# Fitting a minibinder to a bacterial DUF5615 protein

The target, a bacterial DUF5615 domain-containing protein: MAKIKFYFDEHMPRVVQTALMERGYVVIMAVDVDMVGRDDDTEHLPYAAEHDAVIFTRDSPFAGRTMQRTDHVGLICWTGRDDDFRGMIRVLVEFADNHEAEEVVGQVFWLKP

The starting binder, 83 residues long: QAVYRNDAEAGLAAGAEGGMEPNPQDFRIKIALIRLAIRRIQARLRELPDSEENAEERARLQRRLRIQQVNLESNQRYLRAAQ

The two are predicted to dock like this:
């Protein structure tokens, strides 16, 4: 049973990535893989899908367009406060603990604390 | 605490704002995937006795089921709008 992996776009906080990685989760960041400034729909989404990673973003229009797609392994749109790093950590840990990767394929979630 | 009781309404508004042209076949595929997830969760619940030992796992499965049911309903609305 596959554990959830995450892909953070360049706007999501490194402190949240660090906290998740300290807890044993794999978190890829766009800033670490030369993806900054690339197109969400044609570059970030396929990249995250290729790496079996659930996208974590706060870009609501991108999340909305992704609702019509099935060629990804999941996307989480953060709807809480931009600076609520503790809330992001708690929500993402709970998400990863309460879902298996195959169960979220092609699905979009809007989450807040 | 309703971490997953999130804005299906925000998702609908974001889709409209994004300028998407709906493709019904994509939503049909999503609905099929969600129904499969629901069936797997329901099967797991049937296998897991309702006991104190299993209470935490059953609660997690029930929460996952509710989340998937909301997602199913949302995607069914999107499919109707796309047709």
């Amino acid at each position: 049973m596959a554990k959830i992996k995450f892909y953070f776009d360049e706007h999501m906080p490194r402190v949240v990535q660090t906290a998740l990685m300290e807890r044993g989760y794999v978190v890829i960041m766009a800033v670490d893989v030369d993806m900054v400034g690339r197109d969400d729909d044609t570059e970030h989404l396929p990249y995250a899908a290729e790496h079996d990673a659930v996208i974590f973003t706060r870009d609501s229009p991108f999340a909305g367009r992704t609702m019509q797609r099935t060629d990804h392994v999941g996307l989480i749109c953060w709807t809480g406060r931009d600076d609520d790093f503790r809330g992001m950590i708690r929500v993402l840990v709970e998400f990863a603990d309460n879902h298996e990767a195959e169960e979220v394929v092609g699905q979009v979630f809007w989450l807040k604390p | 605490q309703a971490v997953y009781r999130n804005d299906a309404e925000a998702g609908l508004a974001a889709g409209a704002e994004g300028g998407m042209e709906p493709n019904p076949q994509d939503f049909r595929i999503k609905i099929a995937l969600i129904r499969l997830a629901i069936r797997r969760i329901q099967a797991r619940l049937r296998e897991l006795p309702d006991s104190e030992e299993n209470a935490e796992e059953r609660a997690r499965l029930q929460r996952r089921l509710r989340i998937q049911q909301v997602n199913l309903e949302s995607n069914q609305r999107y499919l109707r709008a796309a047709q």

The target site combines a strand carrying Q107, F109 and W110 with neighbouring helices and loops, where acidic E94, E100 and E103 sit among polar and hydrophobic residues. All structures and outcomes here are computed, and none is experimentally confirmed.

Each variant is compared with the baseline, the best design so far. The starting binder cannot be placed reliably on the target, so its contacts are unknown.

## The binder's loops and nearby helices

What's the likely effect of Y4→R in the binder's opening loop, with L33→F in helix 2? Likely a loss in binding. The placement stays uncertain, so no contacts explain it.

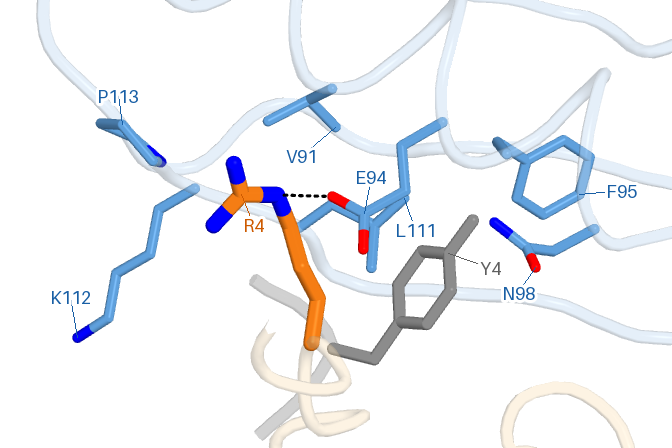
Y4→R near target E94 and K112, with the old side chain gray, the new one orange and target residues blue. Only one of the repeated predictions is pictured each time, with dashes for its possible hydrogen bonds; the discussion ignores those that don't recur across predictions.

Do Q1→N at the binder's tip and I29→R in helix 2 favour binding or disfavour it? Neither, the prediction suggests. N1 only grazes target R90, E94 and P113, while R29 brushes target T70.

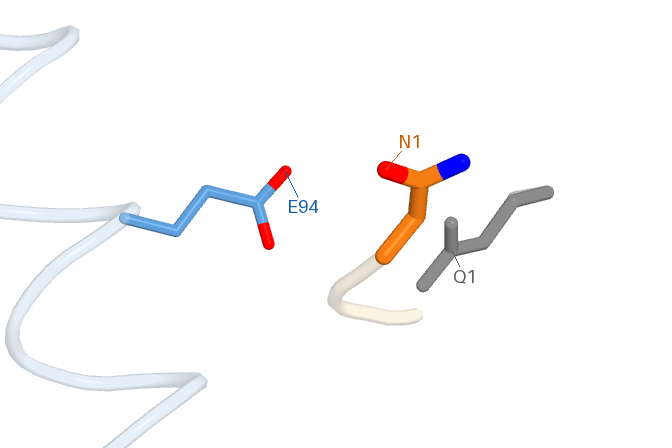
Q1→N beside target E94, with the old binder overlaid on the new placement.

What consequence do D26→L in helix 2 and R64→Q in helix 3 have? Predicted binding is about unchanged. The binder sheds two charged side chains and still has no dependable position.

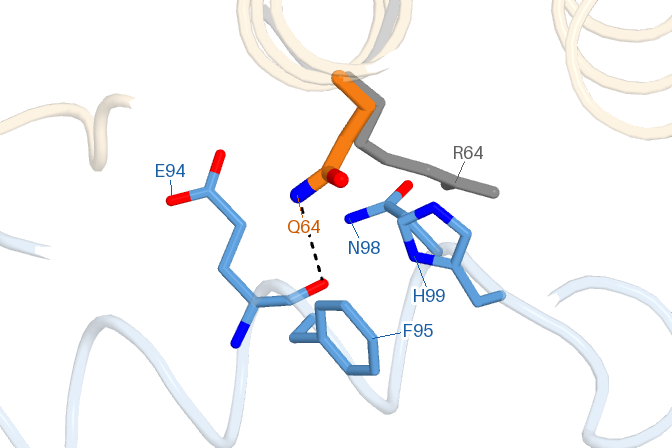
R64→Q near target N98 and H99, with the binders overlaid.

Is N6→F in the opening loop, with I34→V in helix 2, a gain or a loss? Seemingly a wash for predicted binding, although F6 rests against the ring of target F109 and V34 skims target Q107.

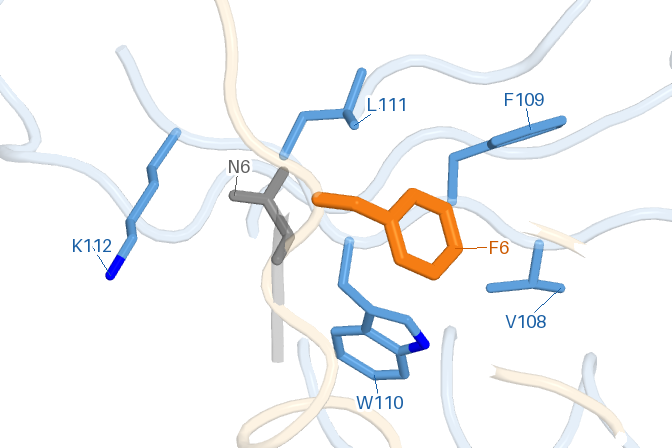
N6→F beside target F109 and W110.

What's the likely effect of E17→R in helix 1 and P22→Y in the following loop? Likely no real change. Y22 lies against target Q68, and R17 just reaches target S60.

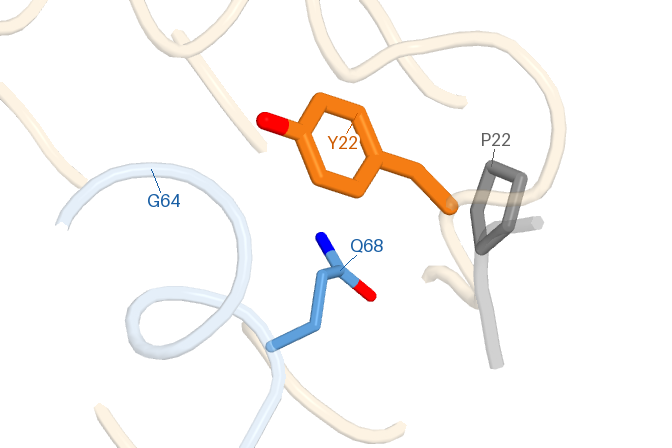
P22→Y near target G64 and Q68.

Does M20→W, in that same loop, favour binding? It makes little predicted difference. W20 also meets target Q68, suggesting that an aromatic ring there is not enough to anchor the binder.

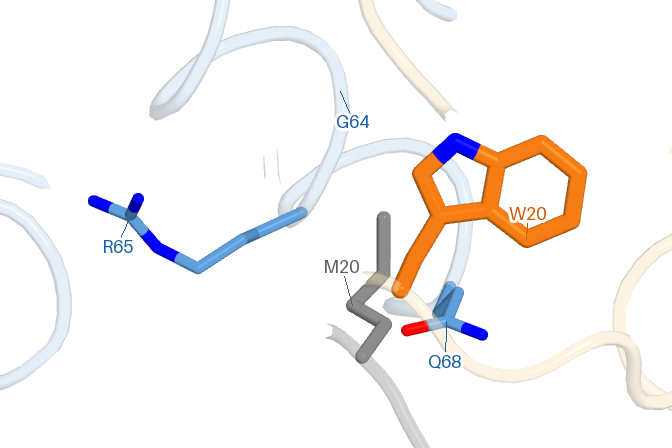
M20→W near target G64, R65 and Q68.

What does G11→A in helix 1 do to binding? Next to nothing, as modelled. Alanine generally steadies a helix, but the binder's position remains unresolved.

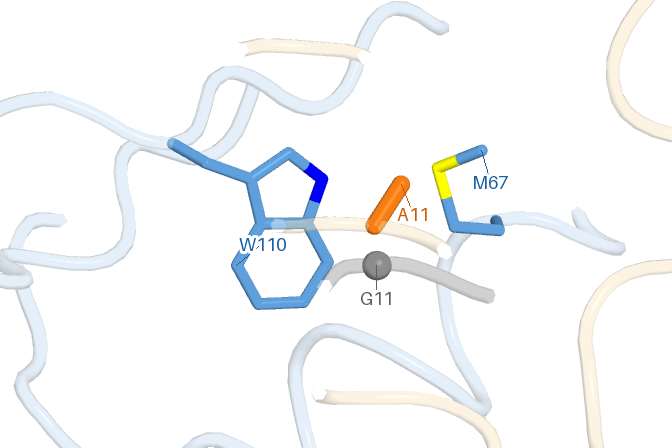
G11→A near target M67 and W110.

## Helices 2 and 3 and the surface around target E103

Is R64→H in helix 3 a gain or a loss? A predicted loss. Histidine is shorter and mostly uncharged, but without a reliable complex the cause is unclear.

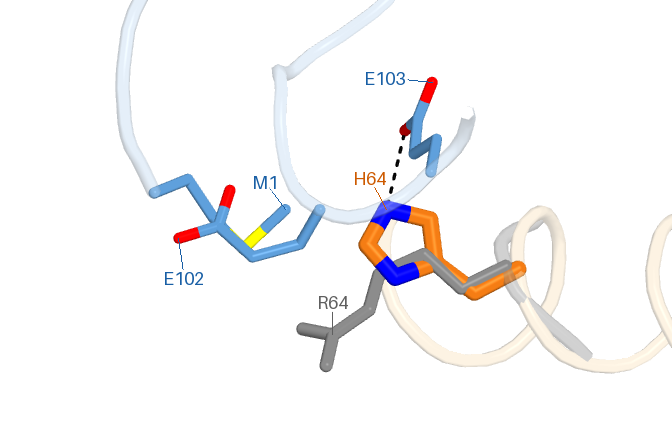
R64→H near target E102 and E103, with the binders overlaid.

What's the likely effect of A37→N in helix 2 with I67→W in helix 3? A large gain in predicted binding, and this variant becomes the baseline. N37 sits against target E103 and hydrogen-bonds to its backbone, while W67 leans on target H99. An amide can fix the geometry and a broad ring can bury surface, so either or both may be responsible.

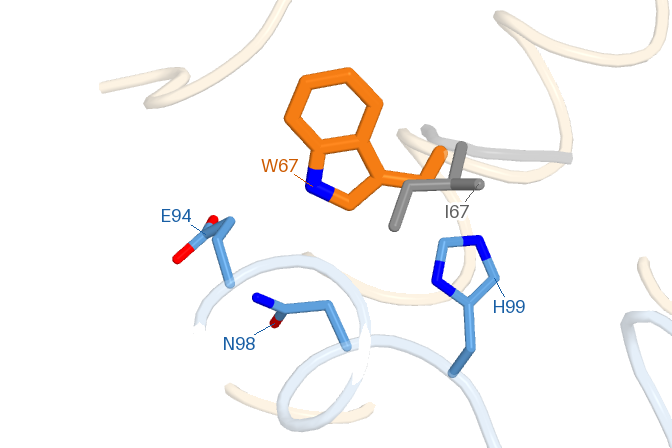
I67→W near target E94, N98 and H99, with the binders overlaid.

Binder R64 now touches target N98 and forms a salt bridge with target E103. Does R64→E favour binding or disfavour it? The prediction strongly disfavours it. E64 hydrogen-bonds to target H99 but brings negative charge close to E103, and binder A10, I34 and N37 lose packing contacts. Attraction has probably become repulsion. The earlier glutamine may have been tolerated because that baseline had no settled salt bridge to lose.

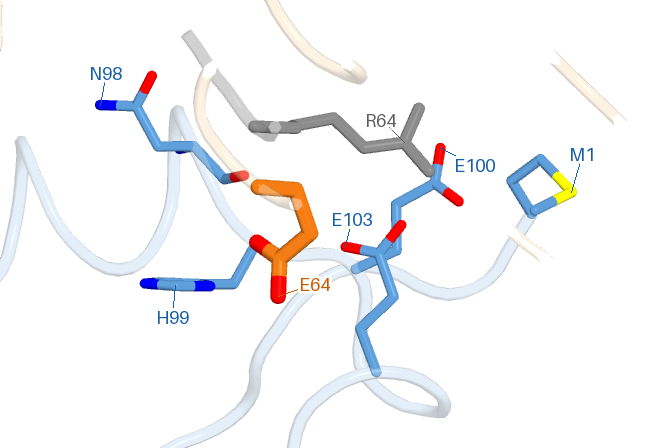
R64→E among target N98, H99, E100 and E103.

Binder V3, in the opening loop, contacts target R90 and E94, and I34 in helix 2 rests on target Q107. What consequence do V3→H and I34→H have? Predicted binding becomes far weaker, and the binder loses its defined position. Polar rings may fit poorly where branched hydrophobic side chains sat, though neither substitution can be singled out.

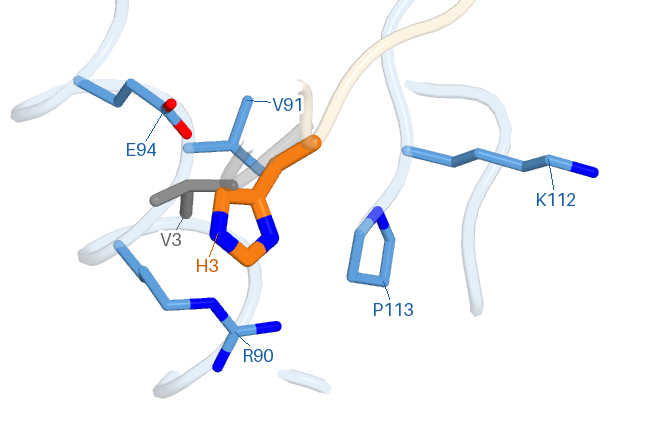
V3→H near target R90, E94 and P113.

Binder N37 holds the backbone of target E103 through a hydrogen bond. Is N37→K a gain or a loss? A large predicted loss, leaving no reliable placement. Lysine looks attractive beside a glutamate, but the backbone bond probably depends on asparagine's shorter reach and shape.

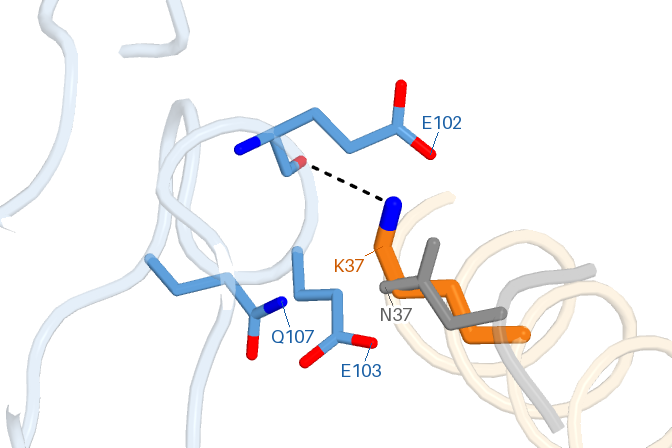
N37→K near target E102, E103 and Q107.

## Helix 1, the opening loop and the flanking contacts

Binder G18 in helix 1 has no consistent partner, and L33 in helix 2 only brushes target Q107. What's the likely effect of G18→S with L33→A? Likely a gain in binding, and both join the baseline.

S18 nestles against target G64 and R65, while A33 makes no lasting contact. Elsewhere, binder N71 gains a hydrogen bond to target H99, though binder D7 lets go of target T79 and K112. Serine's added contact or reduced bulk at position 33 could account for the gain.

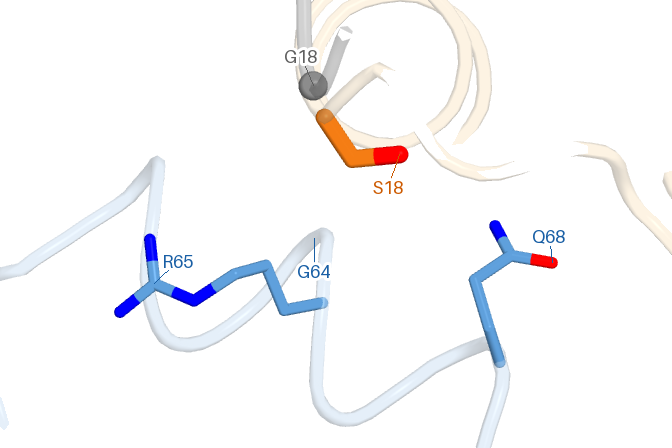
G18→S beside target G64, R65 and Q68.

Binder A2 in the opening loop has no regular contact, while the binder's own Q68, in helix 3, lies against target E103. Do A2→E and Q68→A favour binding? They are predicted to disfavour it. Neither new residue engages the target, and binder R63 and W67 slip off target N98 and H99, respectively. Trimming the glutamine may loosen helix 3, although E2 could contribute.

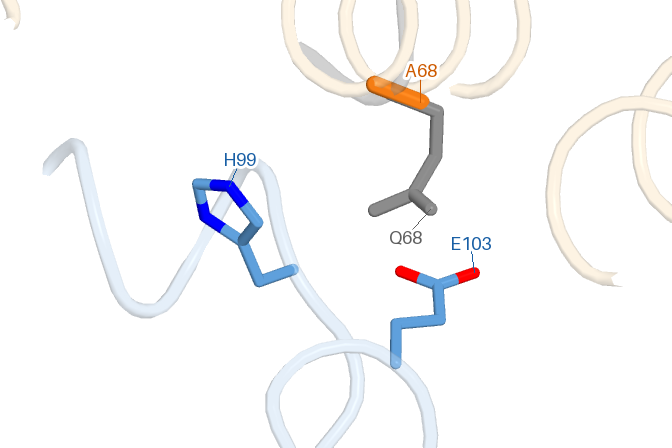
Binder Q68→A near target H99 and E103.

Binder A10 in helix 1 sits on target W110. R60 in helix 3 forms a salt bridge with target E100 and a hydrogen bond to the backbone of target D97. What follows from A10→R with R60→E? Computed binding becomes far weaker. R10 touches target T79 and W110, but E60 keeps neither interaction. Reversing a charge beside an acidic surface is a plausible cause, though bulk at position 10 may also hurt.

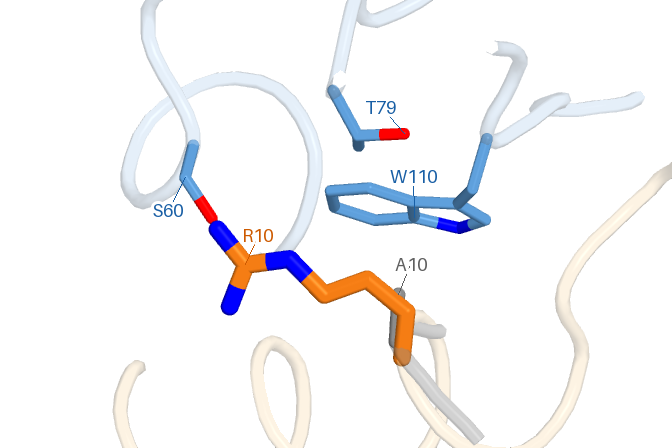
A10→R near target S60, T79 and W110.

Binder G15 in helix 1 lightly touches target G64, M67 and Q68. Is G15→L a gain or a loss? A large predicted gain, and it enters the baseline. L15 itself merely grazes target Q68, so its own contacts explain little.

Farther away, binder R5 gains contact with target V91 and a salt bridge to E94, despite nearing the target's positive R90, while binder N6 releases target F109 and W110. Leucine favours helices much more than glycine does, so it may stiffen helix 1 and reseat the opening loop.

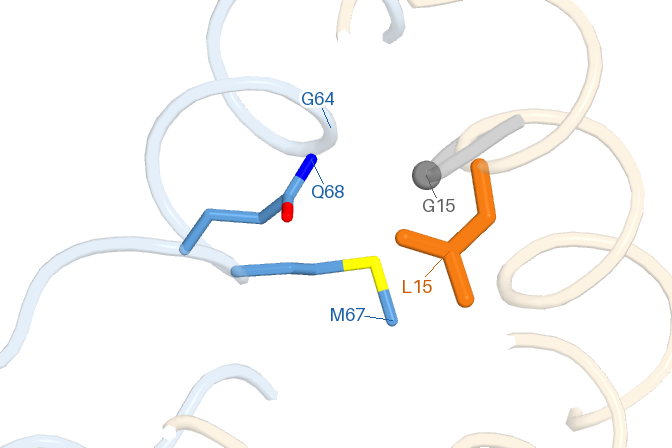
G15→L near target G64, M67 and Q68.

In that loop, binder R5 also touches target P113 and shares a backbone hydrogen bond with K112. Binder D7 contacts target T79, W110 and K112, hydrogen-bonding to T79 and the W110 backbone. What's the likely effect of R5→D with D7→S? Likely a loss in binding. The backbone bonds survive, but the E94 salt bridge and T79 hydrogen bond disappear. The side chains seem to add to the backbone pairing, though their separate shares are unknown.

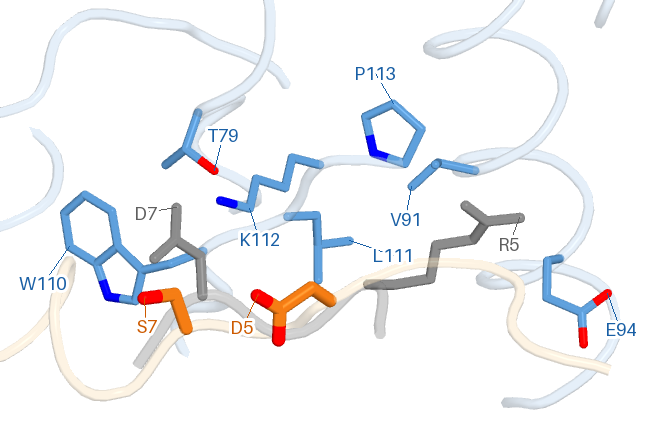
R5→D and D7→S near target T79, E94, W110 and K112.

## The whole interface

The best design carries G15→L, G18→S, L33→A, A37→N and I67→W, and is predicted to bind far better than the start, with a confidently modelled interface.

Its sequence: QAVYRNDAEAGLAALAESGMEPNPQDFRIKIAAIRLNIRRIQARLRELPDSEENAEERARLQRRLRWQQVNLESNQRYLRAAQ

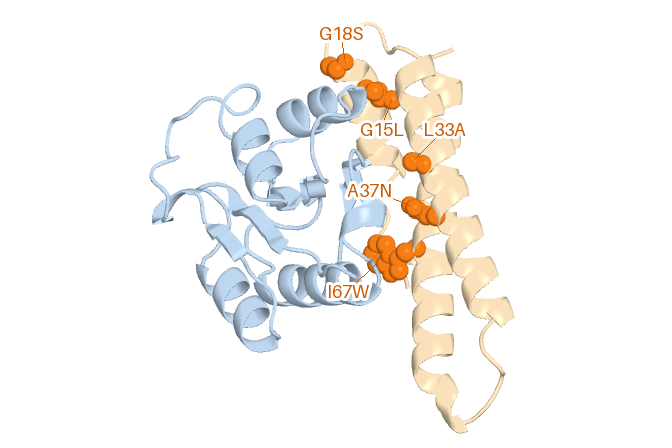
The final complex, with the target pale blue, the binder pale orange and side chains that differ from the start as orange spheres.

The predictions favour positive side chains facing the target's glutamates: binder R5 at E94, R60 at E100 and R64 at E103. They also favour a short amide at binder position 37 for the target's E103 backbone, together with a large aromatic at 67, which ends up against target E94, F95, N98, H99 and L111.

Along the target strand, the favoured binder pairs its loop backbone with W110 and K112, with binder D7 also bonding to target T79. Small binder residues A10 and A14 cover target W110, while binder K30, I34 and N71 surround target Q107. Leucine is preferred to glycine at binder position 15, perhaps for helix stability, and S18 with A33 helps as a pair.

The predictions argue against glutamate at binder position 64 and lysine at 37. Less certainly, since these substitutions come in pairs, they discourage acidic residues at 5 and 60, histidine at 3 or 34, arginine at 10, and trimming binder D7 or Q68.